Scientist: The target is the phosphatidylglycerol/phosphatidylinositol transfer protein from Rhizopus.
Target sequence: MQLKSLLASAFCFVAFLLTVEGRMTFWSSRYFNALGESNVEYLDCGVGDEPFQLESIKVLPEYVKPGENVTVIVKGIATEKIEDGAYADVTVKVGLVKLLHKQFDICEELKNNRDNVNIQCPIEKGPIEIKATAALPKEIPRAKFVVAARAFTENNDDLACVNLSVDFRPKRPKLRSIWSNN
Starting binder: DNMVQLLEGIKQAAIKYLTRVLEETKRTKREPSPKEKKIIEYSEIIISIVEILLERLNTPGEIMIVIYKMLLMMLAKMREALNELAEEKAKNQ

Predicted structure:
């Protein structure tokens, strides 16, 4: 249970990121829509012909905090059925430090988190709206986390590609506040 | 002595390196170099990790093991960054 809870916390963070992908120019669109602040940035790193054609990603709340619930809404189009055996290769970094590099079976992760996701495999061809909810642990260091996720079909073909960051650094770091910018 | 004293010592060392870089760049009215930016970033991460560990010191759990391992990884990276900065300053002497 304790190991499962740790993995659930890391998985919630990763699953939050695995449901990601959209059209390029995300940052300009997100800045328009978020008159408040957002600490989440993402980039579609796909080449455009992948079976999952992502249209948009929305993160609620737009300012993500440790210890709070996060909802991710992913809209896209599956140009073919997504089957058992699809997987994601995920790397998590802070600065230049690689914290995690692991592969996840997508369909198994959806099954294990059934209560927190609205979709299960097989994912049928056509429009898709994936809604995933995760409780973030309070024990997240106040750092900027960068996640690179690449999804693949059971045949090892590209399925989706996402780079995402979540910035948990305080807006006004205590020690940097004595550093006056001239 | 105990784990608290060790963690507080690590925190104070990180604070010392952080403040030294910030004061030097302020005194010389310049942006931090890439190596100095590493020191700033890694110091702040280390301080945050230590604060989590101190707050939850006697809480059993696998997440605390992960946080402790992250501290060790960040300390190793901080040591590398400090050596790189020292080498850069030696070359510019």
């Amino acid at each position: 249970m304790q190991l499962k809870s740790l993995l659930a916390s890391a998985f919630c963070f990763v699953a939050f990121l695995l449901t990601v992908e959209g059209r390029m120019t995300f940052w300009s669109s997100r800045y328009f829509n978020a008159l408040g602040e957002s600490n989440v940035e993402y980039l579609d790193c796909g080449v455009g012909d992948e079976p999952f054609q992502l249209e948009s990603i929305k993160v609620l709340p737009e300012y993500v905090k440790p210890g709070e619930n996060v909802t991710v809404i992913v809209k896209g189009i599956a140009t073919e059925k997504i089957e058992d055996g699809a997987y994601a290769d995920v790397t998590v970094k802070v600065g230049l430090v690689k914290l995690l590099h692991k592969q996840f079976d997508i369909c198994e992760e959806l099954k294990n988190n059934r209560d927190n996701v609205n979709i299960q495999c097989p994912i049928e061809k056509g429009p898709i709206e994936i809604k995933a909810t995760a409780a973030l642990p309070k024990e997240i260091p106040r750092a900027k986390f960068v996640v690179a996720a690449r999804a693949f079909t059971e045949n090892n073909d590209d399925l989706a590609c996402v780079n995402l960051s979540v910035d948990f650094r305080p807006k006004r770091p205590k020690l940097r506040s004595i550093w006056s910018n001239n | 002595d105990n784990m608290v004293q060790l963690l507080e010592g690590i925190k104070q060392a990180a604070i010392k390196y952080l403040t030294r870089v910030l004061e030097e760049t302020k005194r010389t009215k310049r942006e931090p170099s890439p190596k100095e930016k590493k020191i700033i970033e890694y110091s702040e991460i280390i301080i945050s990790i230590v604060e989590i560990l101190l707050e939850r010191l006697n809480t059993p759990g696998e997440i605390m093991i992960v946080i402790y391992k992250m501290l060790l990884m960040m300390l190793a990276k901080m040591r590398e960054a400090l050596n790189e900065l020292a080498e850069e300053k030696a070359k510019n002497q």

Colleague: Both the structures and the effects on binding here are computed, not measured: each effect is a call based on how a structure prediction model scored the interface.

Scientist: The first variant pairs L to A at position 18, in helix 1, with K to I at position 77, in helix 3. How do these substitutions alter the interaction between binder and target?

Colleague: The interaction is predicted to be greatly diminished, so the starting design remains the incumbent. There, L18 rests against the target's L175 and K77 lies along the target's V97. The variant has no reliable modelled pose, so neither new contact can be read. Alanine offers much less greasy surface than leucine, which may contribute, but the two changes came together and can't be separated.

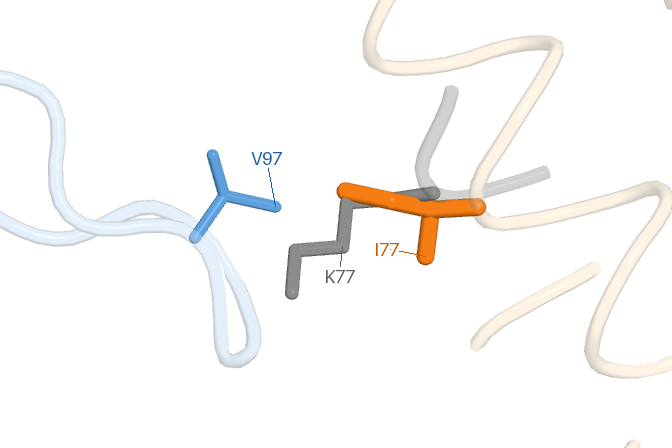
Close-up of K77I, laid onto the earlier design's pose, with the old side chain in gray, the new one in orange and the target's V97 in blue. Throughout, dashed lines are the polar contacts of just the one model drawn; the text follows the consensus of the predictions, so the two can differ.

Scientist: Next is I to V at position 45, in the middle of helix 2. In short, what is its expected effect on binding?

Colleague: It is expected to enhance binding, and this variant becomes the incumbent. I45 touches the target's V94 and A143; V45 keeps only A143. Elsewhere, the binder's E23 now packs against the target's W179 and the Y42 side chain hydrogen-bonds to the backbone of the target's L96, while V66 loses the target's L6. Valine is still greasy but smaller, which probably suits a spot beside a small alanine.

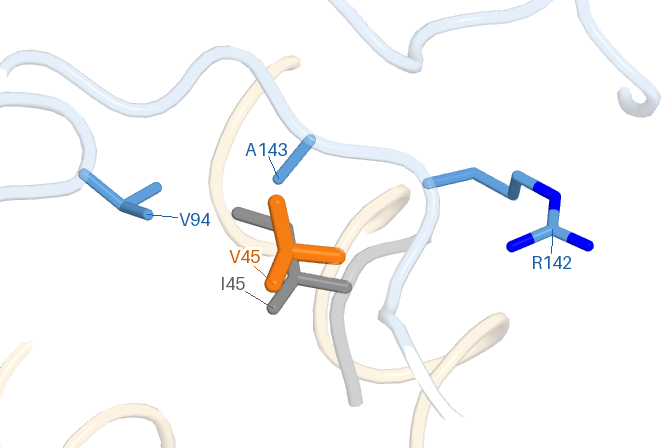
Close-up of I45V with the target's V94, R142 and A143.

Scientist: Would S to E at position 48, one turn further along helix 2, hurt the binder's grip on the target?

Colleague: Yes, the model expects it to weaken binding severely, and the incumbent stays. S48 sits against the target's R142, and its side chain hydrogen-bonds to that residue's backbone. With E48 the model finds no dependable pose. An acid near an arginine sounds attractive, but glutamate is also much larger than serine, and that bulk may be the problem.

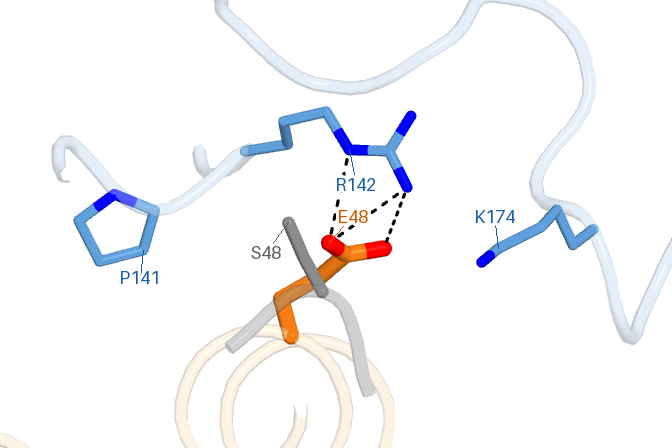
Close-up of S48E with the target's P141, R142 and K174.

Scientist: Now a double: T to A at position 19, in helix 1, and E to K at position 51, in helix 2. Is it an upgrade over the incumbent for binding?

Colleague: No, it's predicted to be a large downgrade, and the incumbent stays. T19 had packed against the target's W179, and E51 had formed a salt bridge with the target's K174. Neither A19 nor K51 holds a steady contact. The whole pose shifts, and the binder's L18 and E23 lose L175 and W179 on the target. Lysine facing lysine would repel, a likely part of the loss, though the pair can't be untangled.

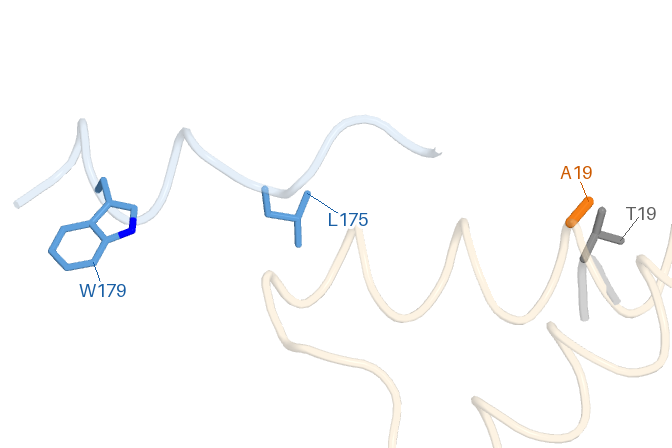
Close-up of T19A with the target's L175 and W179.

Scientist: Does K to F at position 38, near the start of helix 2, make the binder bind the target better?

Colleague: No, it is predicted to bind far worse, so the incumbent is unchanged. K38 makes only marginal contact with the target's L96, yet F38 leaves the model without a trustworthy pose. The contacts alone don't explain so large a drop. Losing the positive charge may matter.

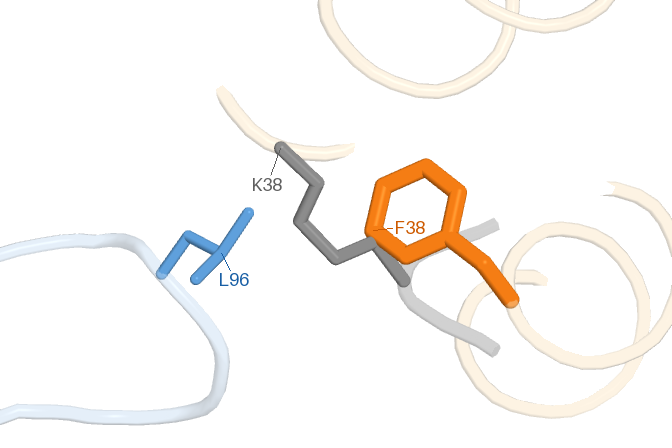
Close-up of K38F with the target's L96.

Scientist: Take I to F at position 52, in helix 2, together with E to A at position 62, in helix 3. Is that variant worse at binding the target than the incumbent?

Colleague: Yes, much worse by prediction, and the incumbent holds. I52 packs against the target's E139 and P141, while E62 only grazes the target's L3. No confident placement survives for either new residue. Phenylalanine is bulkier than isoleucine and may not fit at position 52, but the pairing prevents a firm assignment.

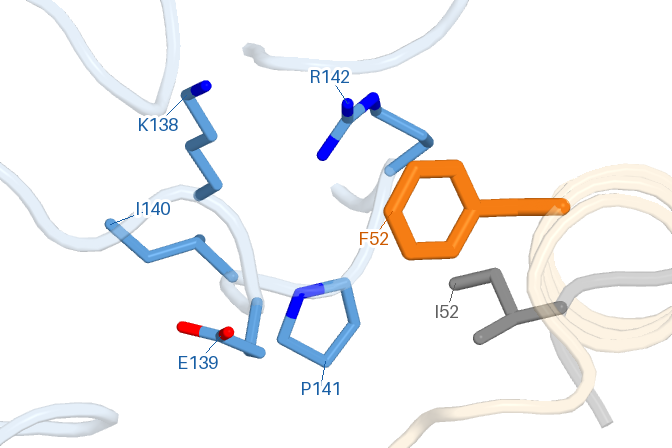
Close-up of I52F with the target's K138, E139, I140, P141 and R142.

Scientist: Back to position 38, this time K to R. How does that alter the interaction?

Colleague: The interaction is predicted to be enhanced, and this variant is the new incumbent. Where K38 made slight contact with the target's L96, R38 packs against it properly. Arginine keeps the positive charge that phenylalanine lacked and has a larger side chain, which plausibly helps it cover L96.

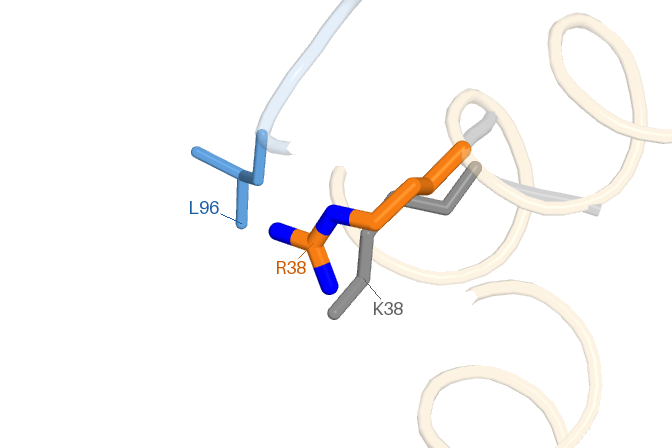
Close-up of K38R with the target's L96.

Scientist: And position 48 again, now S to L. What is the expected effect on binding?

Colleague: It is expected to diminish binding sharply, and the incumbent stays. The S48 side chain's hydrogen bond to the backbone of the target's R142 is something leucine cannot make, and the variant has no reliable pose. Glutamate is polar and leucine is greasy, but both are bigger than serine, so size looks like the shared difficulty.

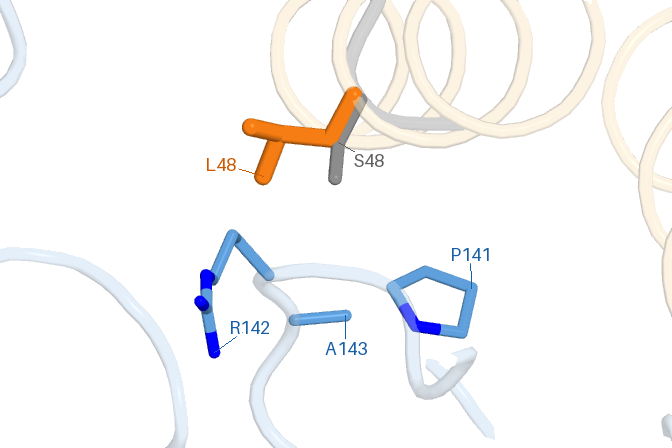
Close-up of S48L, laid onto the earlier design's pose, with the target's P141, R142 and A143.

Scientist: Would M to L at position 73, in helix 3, hurt the binder's grip on the target?

Colleague: No, binding should hold steady by prediction, and the incumbent is kept. M73 packs against the target's L99, and L73 does the same. Both side chains are greasy and similar in size, so the swap probably preserves what this spot needs.

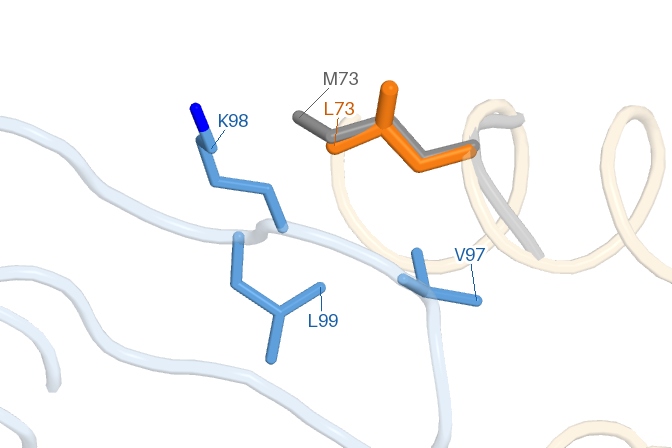
Close-up of M73L, with the old binder laid onto the new pose, and the target's V97, K98 and L99.

Scientist: Is V to L at position 45 an upgrade over the incumbent?

Colleague: No, it's a large predicted downgrade, and V45 stays. V45 touches the target's A143, whereas L45 turns up against the target's V94 instead. The binder's I40 loses the target's R176, Y42 loses its hydrogen bond to the L96 backbone, and R56 comes close to the target's K138, a like charge. Leucine is bulkier than valine, and that extra size may disturb the fit.

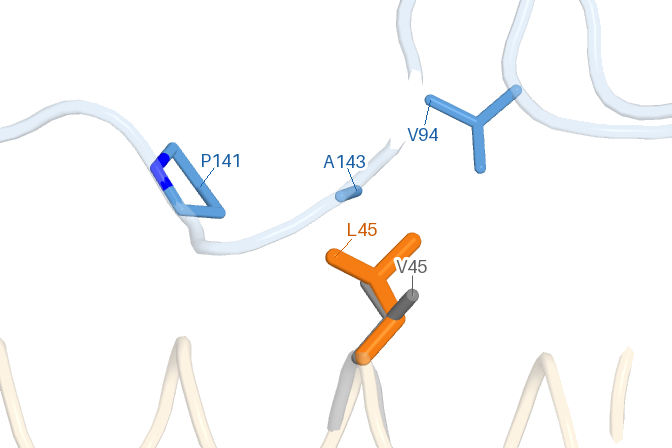
Close-up of V45L, with the old binder laid onto the new pose, and the target's V94, P141 and A143.

Scientist: At position 73 again, does M to W make the binder bind better?

Colleague: No, it is predicted to bind far worse, and M73 remains. W73 still packs against the target's L99, just as M73 does, so the listed contacts don't account for the loss. Tryptophan's much larger ring system may be too big here, whereas leucine was tolerated.

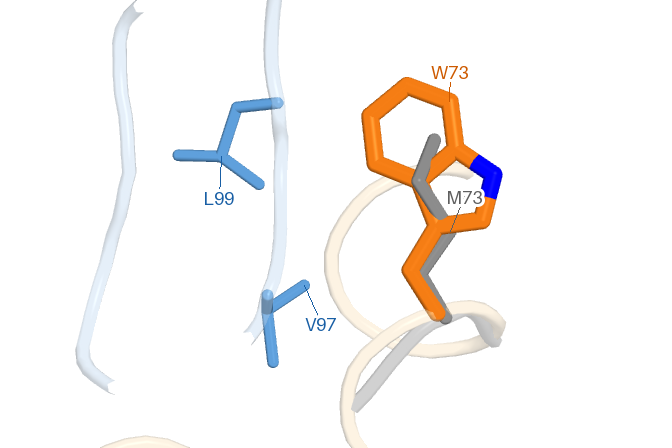
Close-up of M73W, with the old binder laid onto the new pose, and the target's V97 and L99.

Scientist: What about E to D at position 23, in helix 1? Is that variant worse at binding than the incumbent?

Colleague: No, the prediction makes it equivalent, so the incumbent stays. E23 and D23 both pack against the target's W179. The binder's K26 side chain also gains a hydrogen bond to the backbone of the target's N182, without a clear predicted benefit. Aspartate keeps the negative charge and is only slightly shorter, which fits the small effect.

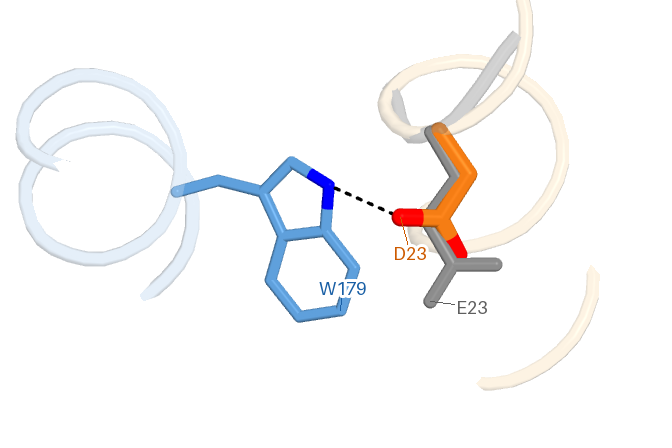
Close-up of E23D, with the old binder laid onto the new pose, and the target's W179.

Scientist: How does I to L at position 63, in helix 3, alter the interaction?

Colleague: It leaves the predicted interaction essentially unaltered, and the incumbent is retained. Either residue packs against the target's P137 and E139. The binder's I67 loses its contact with E139, but that doesn't shift the overall call. Isoleucine and leucine are equal in size and both greasy, a likely reason they interchange here.

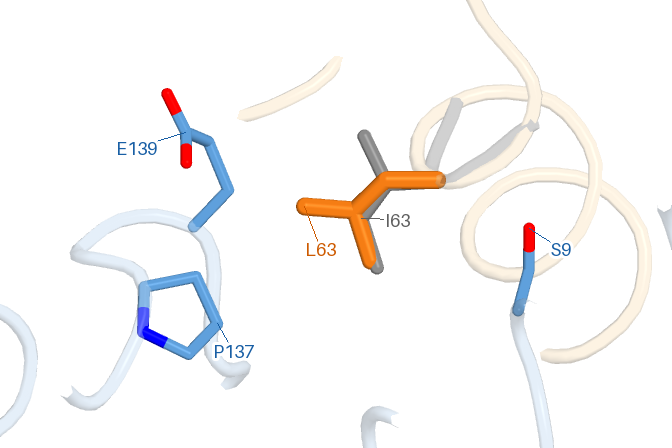
Close-up of I63L, with the old binder laid onto the new pose, and the target's S9, P137 and E139.

Scientist: Another double, both in helix 2: I to P at position 40 and S to L at position 48. What is the expected effect on binding?

Colleague: It is expected to diminish binding strongly, leaving the incumbent in place. I40 packs against the target's R176, and S48 bonds to the backbone of R142; neither replacement has a dependable pose. S48L was already predicted to be harmful alone. Proline tends to disrupt helices and may add to the damage, but its share isn't isolated.

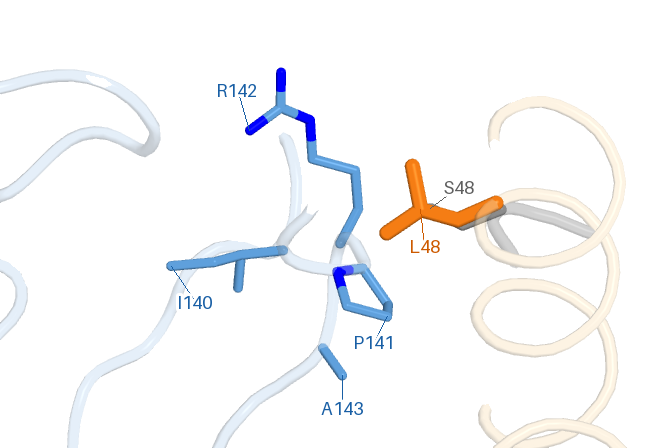
Close-up of S48L, laid onto the earlier design's pose, with the target's I140, P141, R142 and A143.

Scientist: Would E to K at position 44, in helix 2, hurt the binder's grip?

Colleague: Yes, it is predicted to weaken binding, and E44 stays. E44 forms a salt bridge with the target's R176. K44 instead packs against the target's I178 and hydrogen-bonds to its backbone. In helix 1, I15 and L18 lose the target's L175 and L22 loses R176, though L18 picks up I178. Lysine and arginine carry the same charge, so swapping attraction for repulsion is the likely cause.

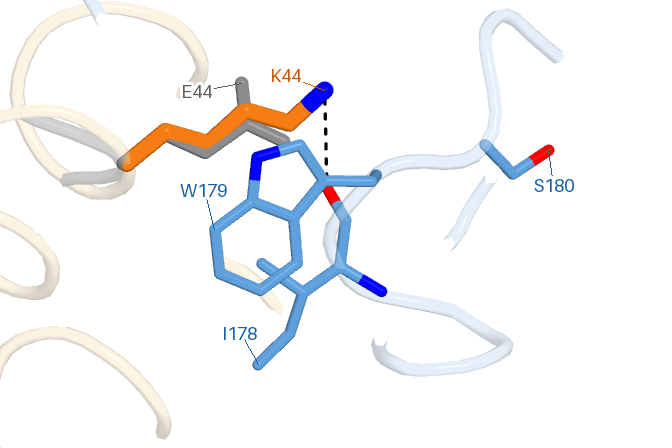
Close-up of E44K, with the old binder laid onto the new pose, and the target's I178, W179 and S180.

Scientist: Two substitutions in helix 3: E to P at position 62 and I to L at position 67. Is this variant an upgrade over the incumbent?

Colleague: Yes, it's a predicted upgrade and becomes the incumbent. Position 62 has no steady target contact before or after. I67 packs against the target's E139 and P141; L67 keeps only P141. Elsewhere, the binder's S48 gains P141 and E51 gains a salt bridge with the target's R142. That attraction may help, but neither substitution can be credited separately.

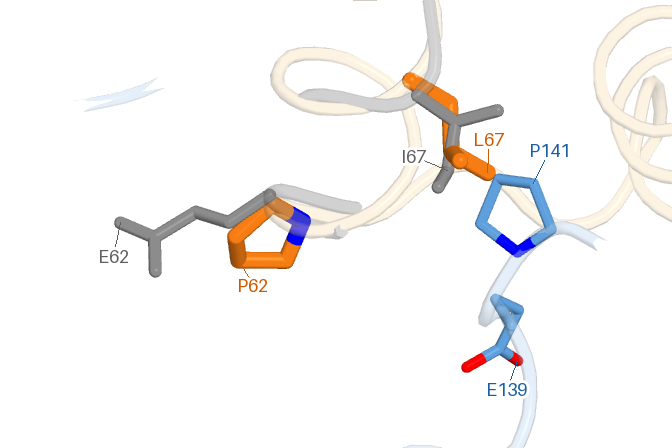
Close-up of I67L and E62P with the target's E139 and P141.

Scientist: So which design is best overall?

Colleague: That last variant. It is predicted to be far better than the starting design, with a confidently modelled interface, and it carries I45V, K38R, E62P and I67L.
Final binder: DNMVQLLEGIKQAAIKYLTRVLEETKRTKREPSPKEKRIIEYSEVIISIVEILLERLNTPGPIMIVLYKMLLMMLAKMREALNELAEEKAKNQ

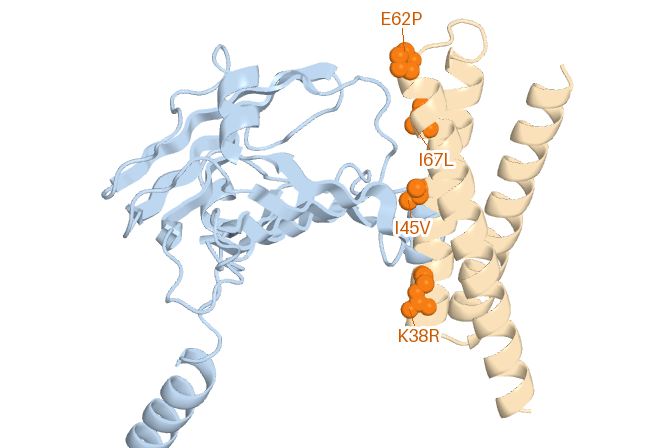
The whole final complex, with the target in pale blue, the binder in pale orange and the side chains that differ from the start as orange spheres.

Scientist: What does this target want from a binder?

Colleague: The predictions favor a greasy surface with well-placed charges. In helix 1, L18 and L22 cover the target's L175, R176 and W179. In helix 2, keep position 48 small and polar, since both larger replacements fail. Position 45 favors valine over isoleucine, and leucine does badly. Position 44 wants a negative charge facing R176, and position 38 prefers arginine to lysine, with phenylalanine poor.

In helix 3, medium-sized greasy residues suit positions 63 and 73, where leucine is tolerated; avoid tryptophan at 73. Leucine at 67 and proline at 62 are favored only as a pair. Be wary of changing L18, T19, I40, E51, I52 or K77: variants including those changes score much worse, but always in combination, so the blame at each position remains uncertain.